# Antibody loop variants against a Rieske domain protein

The starting design is an antibody Fv that has no reliably predicted position on its target, a Rieske domain-containing protein from Blastomonas. All structures and outcomes here come from computation, and none has been checked by experiment.

Target, possibly one domain of the full protein: MTFTPVTPSDIAPGTTRFVQHEGAAFLVVRDGDGRVHALDGLCSHALLPLAGARVRRGHVICPHHGARFDITTGAAKGPPAHCGVSHYPAQEKDGMIELDLNP

Starting design: VH: QVQLQQSGPRLVRPSQTLSLTCAISGDSSSGNVIFWSWIRQSPSRGLEWLGRTPLRVSGRNDYAVSVKSRITVNPDTSRNQFTLQLNSVTPEDTALYYCAREVVILEGGTYSYFDYWGQGTLVTVSS VL: QSALTQPASVSGSPGQSITISCTGTSSEFRSIDGVNWYQQHPDKAPKVLLYEDTKRPSGVSSRFSGSKSGNTASLTISGLQAEDQADYHCSSNLRNNDVVFGGGTKLTVL

Predicted complex (target, then binder):
Amino acid sequence: MTFTPVTPSDIAPGTTRFVQHEGAAFLVVRDGDGRVHALDGLCSHALLPLAGARVRRGHVICPHHGARFDITTGAAKGPPAHCGVSHYPAQEKDGMIELDLNP
Amino acid sequence: QVQLQQSGPRLVRPSQTLSLTCAISGDSSSGNVIFWSWIRQSPSRGLEWLGRTPLRVSGRNDYAVSVKSRITVNPDTSRNQFTLQLNSVTPEDTALYYCAREVVILEGGTYSYFDYWGQGTLVTVSS
Amino acid sequence: QSALTQPASVSGSPGQSITISCTGTSSEFRSIDGVNWYQQHPDKAPKVLLYEDTKRPSGVSSRFSGSKSGNTASLTISGLQAEDQADYHCSSNLRNNDVVFGGGTKLTVL
Repeated sequence: MTFTPVTPSDIAPGTTRFVQHEGAAFLVVRDGDGRVHALDGLCSHALLPLAGARVRRGHVICPHHGARFDITTGAAKGPPAHCGVSHYPAQEKDGMIELDLNP
Repeated sequence: QVQLQQSGPRLVRPSQTLSLTCAISGDSSSGNVIFWSWIRQSPSRGLEWLGRTPLRVSGRNDYAVSVKSRITVNPDTSRNQFTLQLNSVTPEDTALYYCAREVVILEGGTYSYFDYWGQGTLVTVSS
Repeated sequence: QSALTQPASVSGSPGQSITISCTGTSSEFRSIDGVNWYQQHPDKAPKVLLYEDTKRPSGVSSRFSGSKSGNTASLTISGLQAEDQADYHCSSNLRNNDVVFGGGTKLTVL
């Protein structure tokens, strides 16, 4: 398990941040309780960026077609997505959000 | 600056599995999202995209509809390489096989192009 | 049939301009976007000439230019040279991000 810093920890609760790092895209989520989560940054159906995704009741909502993904597992919560997105272990350390990019 | 080196058998018997490896070397840093693809070329079908991998253990591969029942692309992140496996081959799978780096463009939609290609491996499926 | 259609061959004389078309044939293509062009000499891997319809990678001559109108993208080669004799392929992404290539165009320099 190797954590890599990818973005500063200044993400407000209940918001998301789209992050590109070394040829990959991620969506970092801070939930309403202040915990951090990380998902694949591309929507599973169309490889469209999840940039600007809202977080509601434990899900992110894709801004393109409204696909919903569970923030703790990446699992799809019905149409239009037919499969989930990858989930990455995330932590905060020294003012940075760090991801395990090869879990 | 990126080099893709292909290896694997050039002759495969019908009904067997075609297996090729693409090793990645050189400076691969990028500000773009990157995938790694297999593409083949034959006189009858031209260039035909087969599938891609993000080259991450937990990443999702995508496969072309025409081969998705028979294809597997296996990432090996520790050796910075990826393999193509195509099962149950027939003579129609005879082709020149390429691996390529796929650069994904996120502005204005999601599109991609291939900026680095392997040297090509001609695979003949014959008894 | 491919979702992208190219003429099988085109020809031109040195110094002329020629145009190679790439047309979306699927009902899902109301207009074509994100078209790439590749040049392939005999026994060589394809080489990207243009991406995102009109953009040239570093080291590609400005004699190669791209355009599009409706469901047709075009590659124009100006000041045709003997070394331009090659196969030319277009590609784009389907809605599910699968890649499709056109059938290819053989350019003969007369």

HC and LC mark the binder's heavy and light chains, each numbered sequentially rather than by an antibody scheme. Every mutant is made from, and compared with, the best design so far, called the incumbent.

## CDR-H3 and CDR-H1

HC Thr110 to Leu, in CDR-H3, ranks lower than the start. The swap trades a small side chain that can hydrogen-bond for a larger, purely hydrophobic one. Neither design settles convincingly on the target, so no particular contact can be blamed.

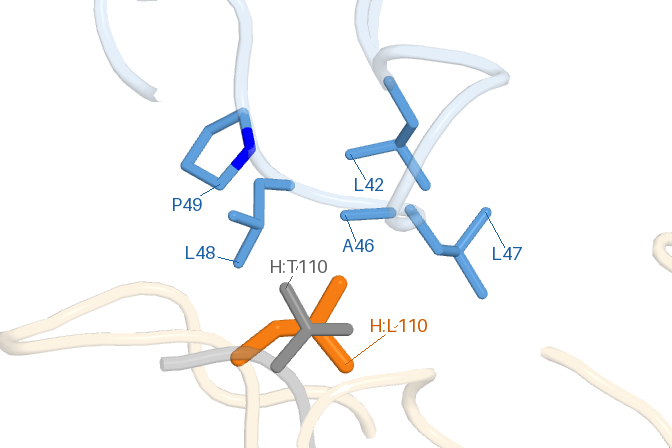
HC Thr110 to Leu near target Ala46, Leu47 and Leu48, with the old side chain gray, the new one orange and target residues blue. In every panel, a dashed line is a polar contact in that particular model; the description keeps to bonds found in a majority of the models.

With HC Val33 to Thr, in CDR-H1, the modelled interaction gets weaker. Threonine keeps valine's branched shape but replaces a methyl with a hydroxyl. The added polarity may be unwelcome, though both placements are too uncertain to show why.

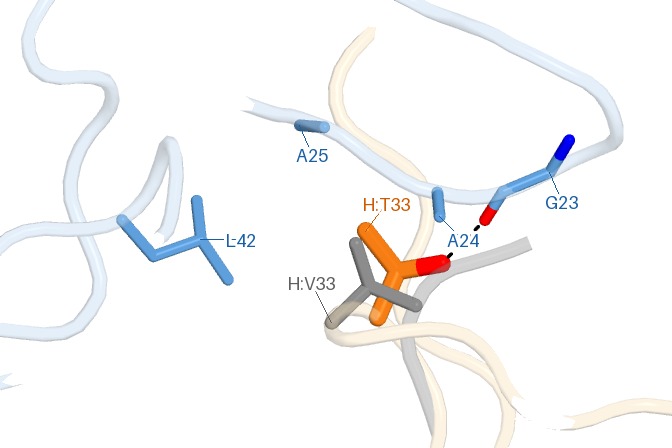
HC Val33 to Thr, with target Gly23, Ala24, Ala25 and Leu42.

HC Leu106 to Val, in CDR-H3, ranks lower, leaving the start as the incumbent. The side chain stays hydrophobic but loses a carbon. Shorter reach is a possible cause, again without a dependable pose to support it.

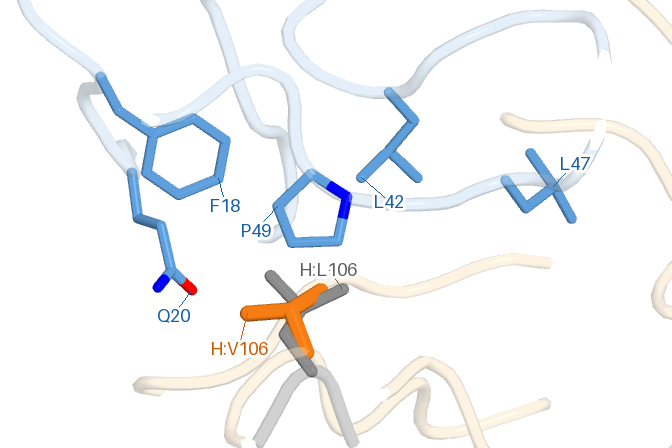
HC Leu106 to Val, with target Phe18, Leu42 and Pro49.

## CDR-L3 and CDR-H3

LC Asn97 to Gly, in CDR-L3, is predicted to stabilize the complex, and this mutant becomes the incumbent. The Fv now takes up a definite position, with LC Gly97 just brushing target Leu47. So slight a contact suggests that the benefit comes from clearing away a side chain or letting the loop bend differently.

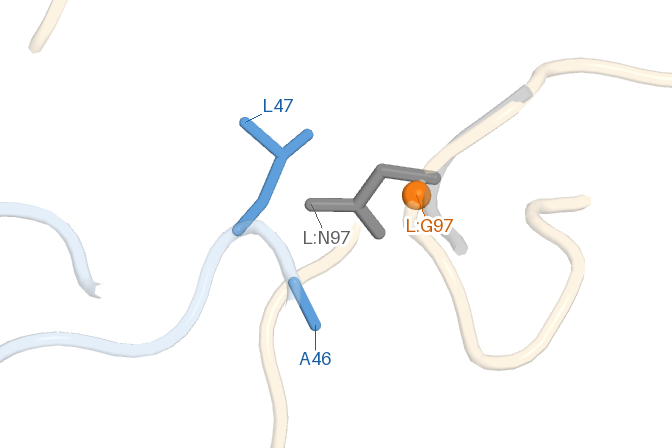
LC Asn97 to Gly beside target Ala46 and Leu47.

HC Leu106 to Asp ranks far lower. In the incumbent, the leucine rests against the ring of target Phe18, whereas the mutant cannot be placed reliably. A carboxylate is costly to strip of water and probably suits this nonpolar surface poorly.

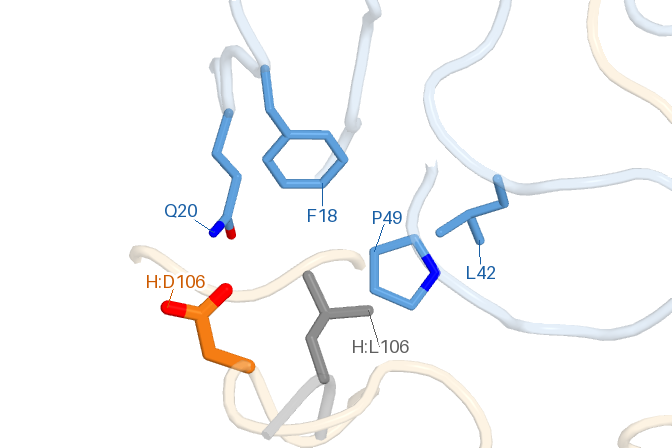
HC Leu106 to Asp, with target Phe18, Gln20, Leu42 and Pro49.

For HC Leu106 to Ser, the modelled interaction gets much weaker. The pose that brought leucine against target Phe18 gives way to an uncertain one. Serine is neutral, so charge cannot be the whole explanation at this position. Together, valine, aspartate and serine imply a need for both hydrophobicity and reach.

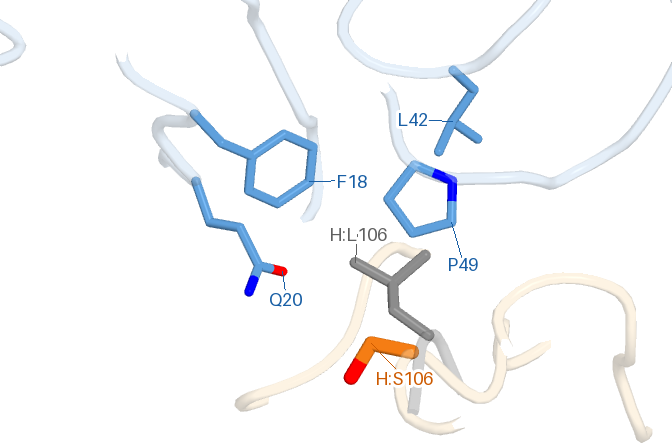
HC Leu106 to Ser, with target Phe18, Gln20, Leu42 and Pro49.

## CDR-H2 and CDR-H1

HC Arg56 to Ala, in CDR-H2, is predicted to destabilize the complex severely. The arginine only grazes target Ala24, Phe26, Tyr88, Leu101 and Asn102, yet without it the Fv has no clear position. These light contacts hardly explain so large a loss, but the long, charged side chain may help locate the loop.

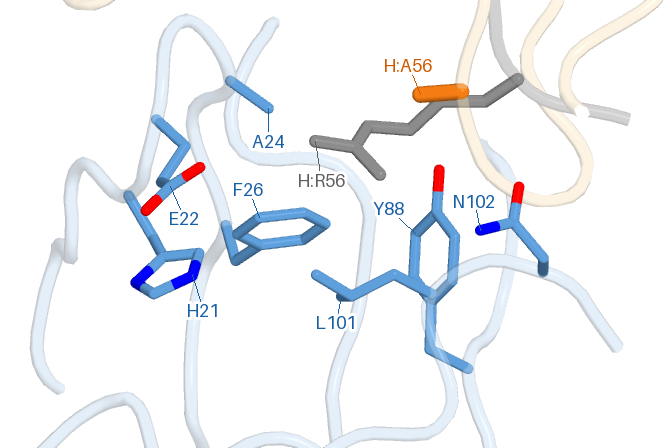
HC Arg56 to Ala, with target Ala24, Phe26, Tyr88, Leu101 and Asn102.

HC Gly59 to Tyr, in the same loop, ranks about level and is not kept. Glycine lightly touches target Ser86 and Tyr88, while tyrosine lies against target Val85. Next door, HC Ser58 loses its backbone hydrogen bond to target Ser86, so the gain and the loss may cancel.

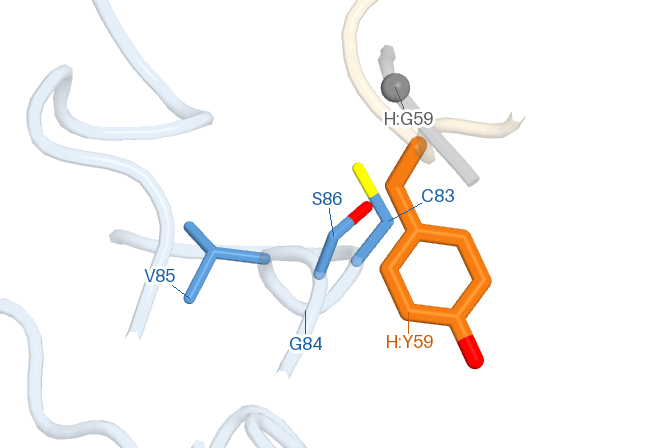
HC Gly59 to Tyr beside target Cys83, Gly84, Val85 and Ser86.

HC Ser58 to Gly leaves the modelled interaction essentially unchanged, and the incumbent stays. Both residues hydrogen-bond to target Ser86 through their backbone, which probably explains why the serine side chain is dispensable.

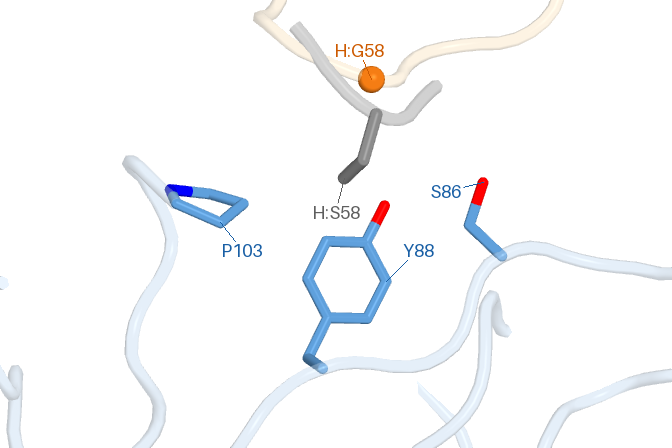
HC Ser58 to Gly, with target Ser86, Tyr88 and Pro103.

In CDR-H1, HC Asn32 to Phe ranks about the same and is set aside. Asparagine skims target Gln20 and Gly23, and phenylalanine adds only a glancing touch on target Ala24. The ring apparently finds nowhere to bury itself.

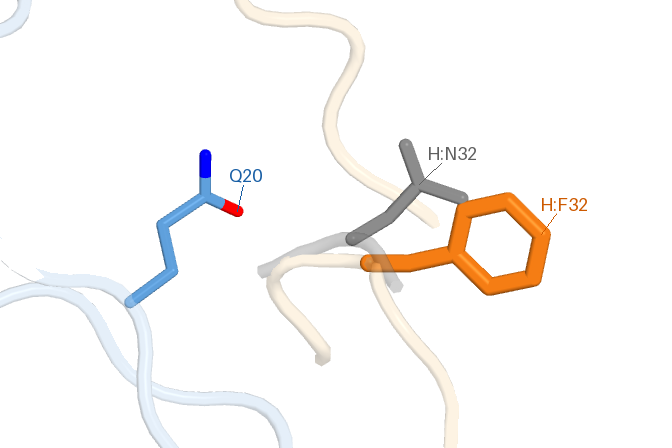
HC Asn32 to Phe near target Gln20.

## Around target Ser44 to Leu47

LC Gly97 to Phe ranks far below the incumbent. Glycine's faint contact with target Leu47 is replaced by an arrangement too uncertain to interpret. Since both asparagine and phenylalanine trail glycine, this part of CDR-L3 likely has little room or needs glycine's backbone freedom.

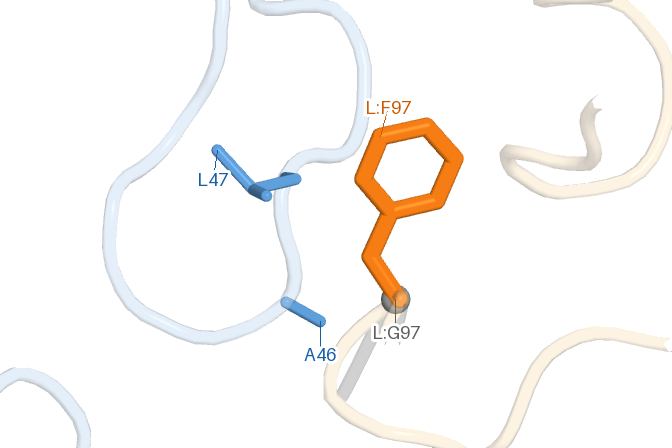
LC Gly97 to Phe beside target Ala46 and Leu47.

With HC Arg60 to Trp, in CDR-H2, the modelled interaction weakens sharply. Arginine lies against target Ser44, while the tryptophan mutant has no trustworthy pose. A broad, rigid ring may not fit where a flexible chain does, and the lost charge could also matter.

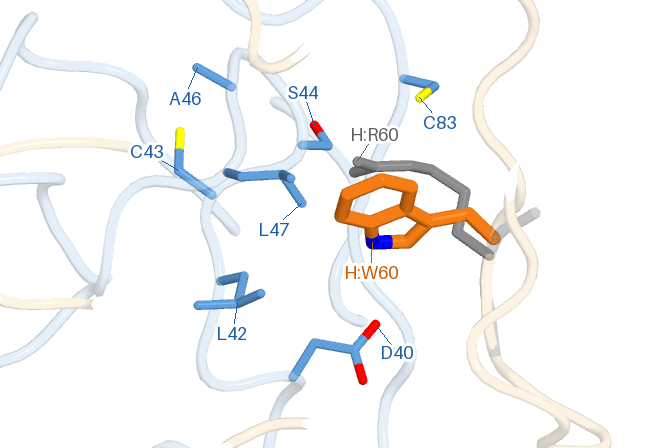
HC Arg60 to Trp, with target Asp40, Leu42, Ser44 and Leu47.

## Across CDR-H2, CDR-H1 and CDR-L3

HC Val57 to Leu, in CDR-H2, makes no real difference to the ranking, so valine stays. Valine brushes target Asn102 and Pro103, and leucine brushes only Asn102. These marginal contacts at the end of the target chain seem to count for little.

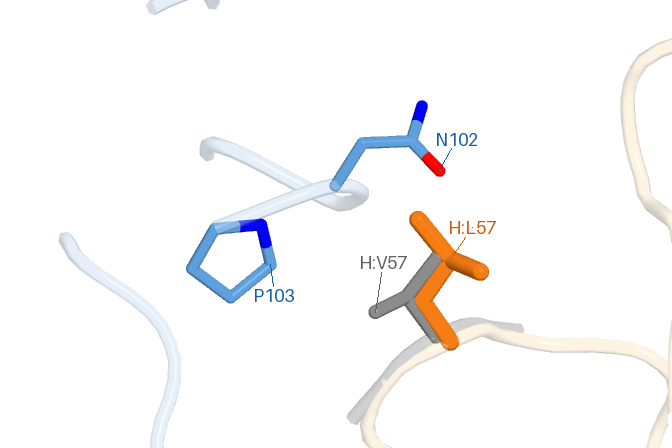
HC Val57 to Leu near target Asn102 and Pro103.

HC Ile34 to Val, in CDR-H1, is predicted to leave stability about as it is and is not carried forward. Isoleucine's packing against target Gly23 disappears, but the hydrogen bond between the two backbones survives. The extra carbon appears to contribute little.

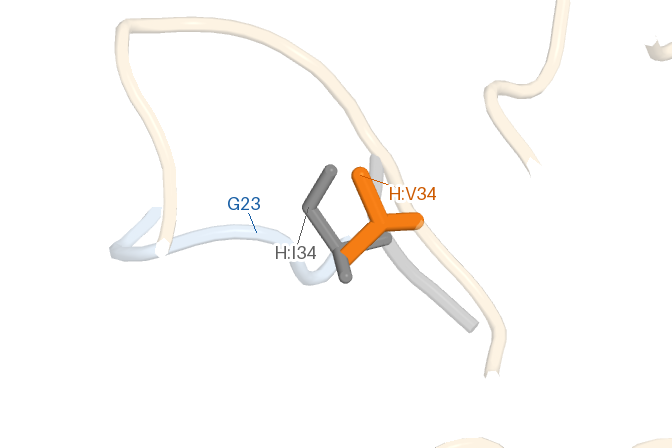
HC Ile34 to Val beside target Gly23.

LC Asn93 to Leu, in CDR-L3, strengthens the modelled interaction and joins the incumbent. Asparagine has no consistent partner on the target, whereas leucine nestles against target Leu47. Elsewhere, HC Leu106 gains packing against target Leu42. Replacing an amide with a hydrocarbon of similar size plausibly covers more of this nonpolar patch and helps seat CDR-H3.

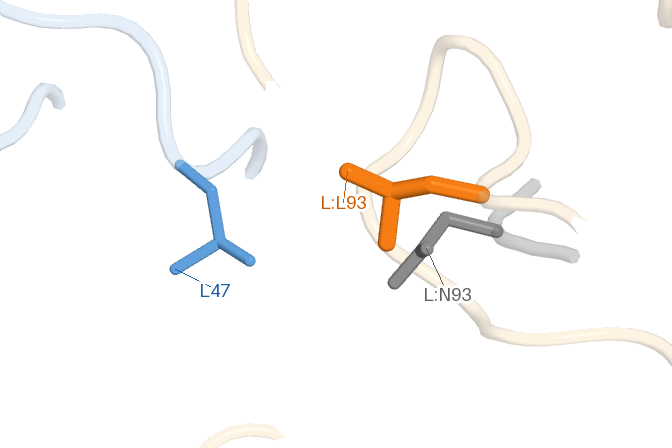
LC Asn93 to Leu beside target Leu47.

HC Ile34 to His ranks lower. The hydrogen bond between its backbone and that of target Gly23 is present before and after, so the contacts do not explain the drop. Given that valine is tolerated, the position may prefer a branched aliphatic side chain to a polar ring.

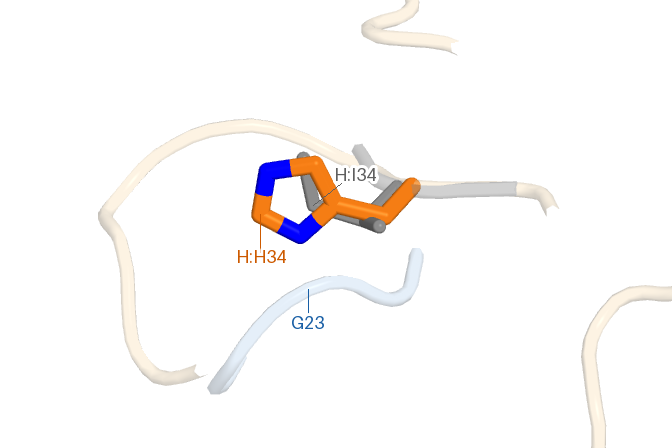
HC Ile34 to His beside target Gly23.

## CDR-H2 and CDR-L2

HC Ser58 to Ala roughly ties with the incumbent, which keeps its serine. Alanine retains the backbone hydrogen bond to target Ser86 and adds packing against target Tyr88 and Pro103, to no evident advantage. Serine, glycine and alanine behave alike, suggesting that the main chain does the work.

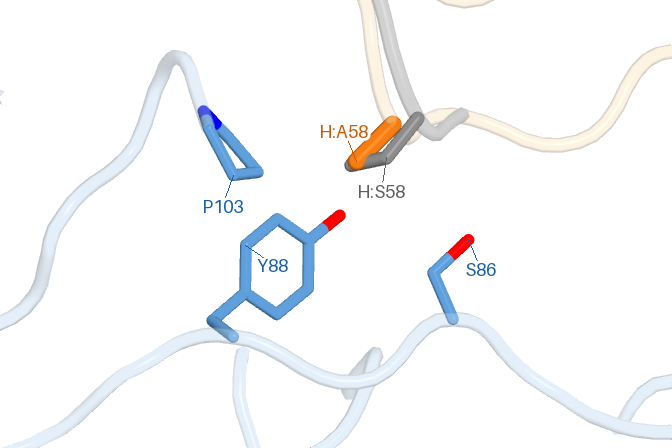
HC Ser58 to Ala, with target Ser86, Tyr88 and Pro103.

LC Asp53 to Val, in CDR-L2, ranks higher and is kept. Neither residue makes lasting contact with the target, but LC Arg30 in CDR-L1 gains a hydrogen bond to the backbone of target Ala46. The effect looks indirect: removing a negative charge may free that arginine to turn toward the target.

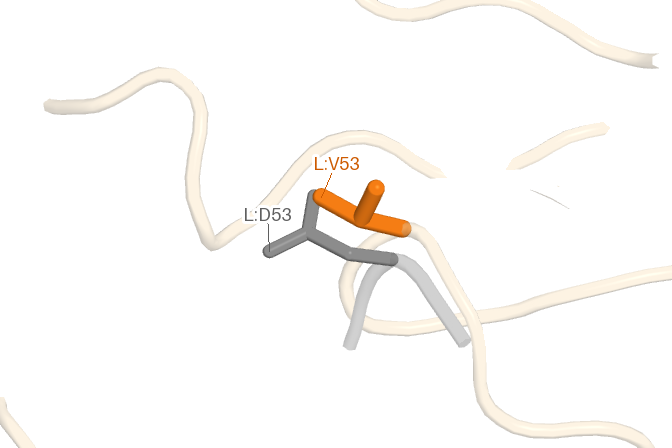
LC Asp53 to Val, with no target residue near enough to be drawn.

## The interface as a whole

The best design carries LC Asn97 to Gly, LC Asn93 to Leu and LC Asp53 to Val, with the heavy chain unchanged. It ranks far above the start, and its interface is predicted with moderate confidence.

Final design: VH: QVQLQQSGPRLVRPSQTLSLTCAISGDSSSGNVIFWSWIRQSPSRGLEWLGRTPLRVSGRNDYAVSVKSRITVNPDTSRNQFTLQLNSVTPEDTALYYCAREVVILEGGTYSYFDYWGQGTLVTVSS VL: QSALTQPASVSGSPGQSITISCTGTSSEFRSIDGVNWYQQHPDKAPKVLLYEVTKRPSGVSSRFSGSKSGNTASLTISGLQAEDQADYHCSSLLRNGDVVFGGGTKLTVL

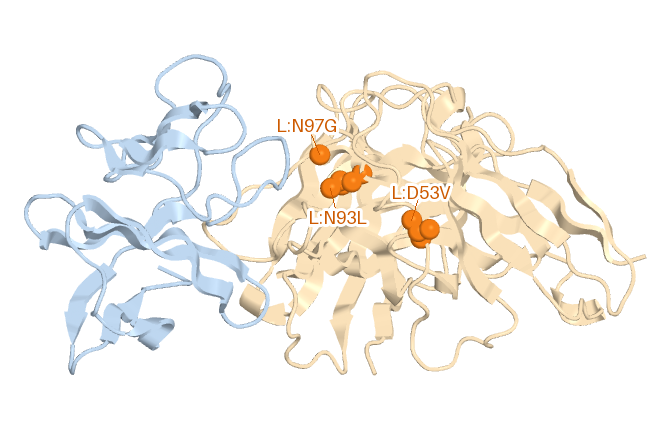
The final complex, with the target pale blue, the binder pale orange and side chains that differ from the start as orange spheres.

The predictions favor a binder that covers the hydrophobic surface formed by target Phe18, Leu42, Leu47 and Pro49. HC Leu106 spans target Phe18, Leu42 and Pro49, and every shorter or more polar replacement tried ranks lower. Target Leu47 is surrounded by HC Phe35, HC Arg52, HC Thr110 and LC Leu93, though the first two are untested by swaps. HC Thr110 also hydrogen-bonds to the backbone of target Leu47, something a leucine side chain cannot do.

Around that patch, the models favor keeping the arginines. In the final complex, HC Arg56 forms a salt bridge with target Asp40 and a hydrogen bond to target Tyr88, HC Arg60 rests against target Ser44, and LC Arg30 reaches the backbone of target Ala46. Backbone hydrogen bonds from HC Ile34 to target Gly23 and from HC Ser58 to target Ser86 allow some latitude: isoleucine or valine at the former, a small residue at the latter.

On the light chain, the predictions favor glycine at 97, leucine at 93 and valine over aspartate at 53. They argue against bulk at LC 97, threonine at HC 33, histidine at HC 34, a shortened side chain at HC 56 and tryptophan at HC 60. Larger side chains at the lightly engaged HC positions 32, 57 and 59 bring no predicted gain.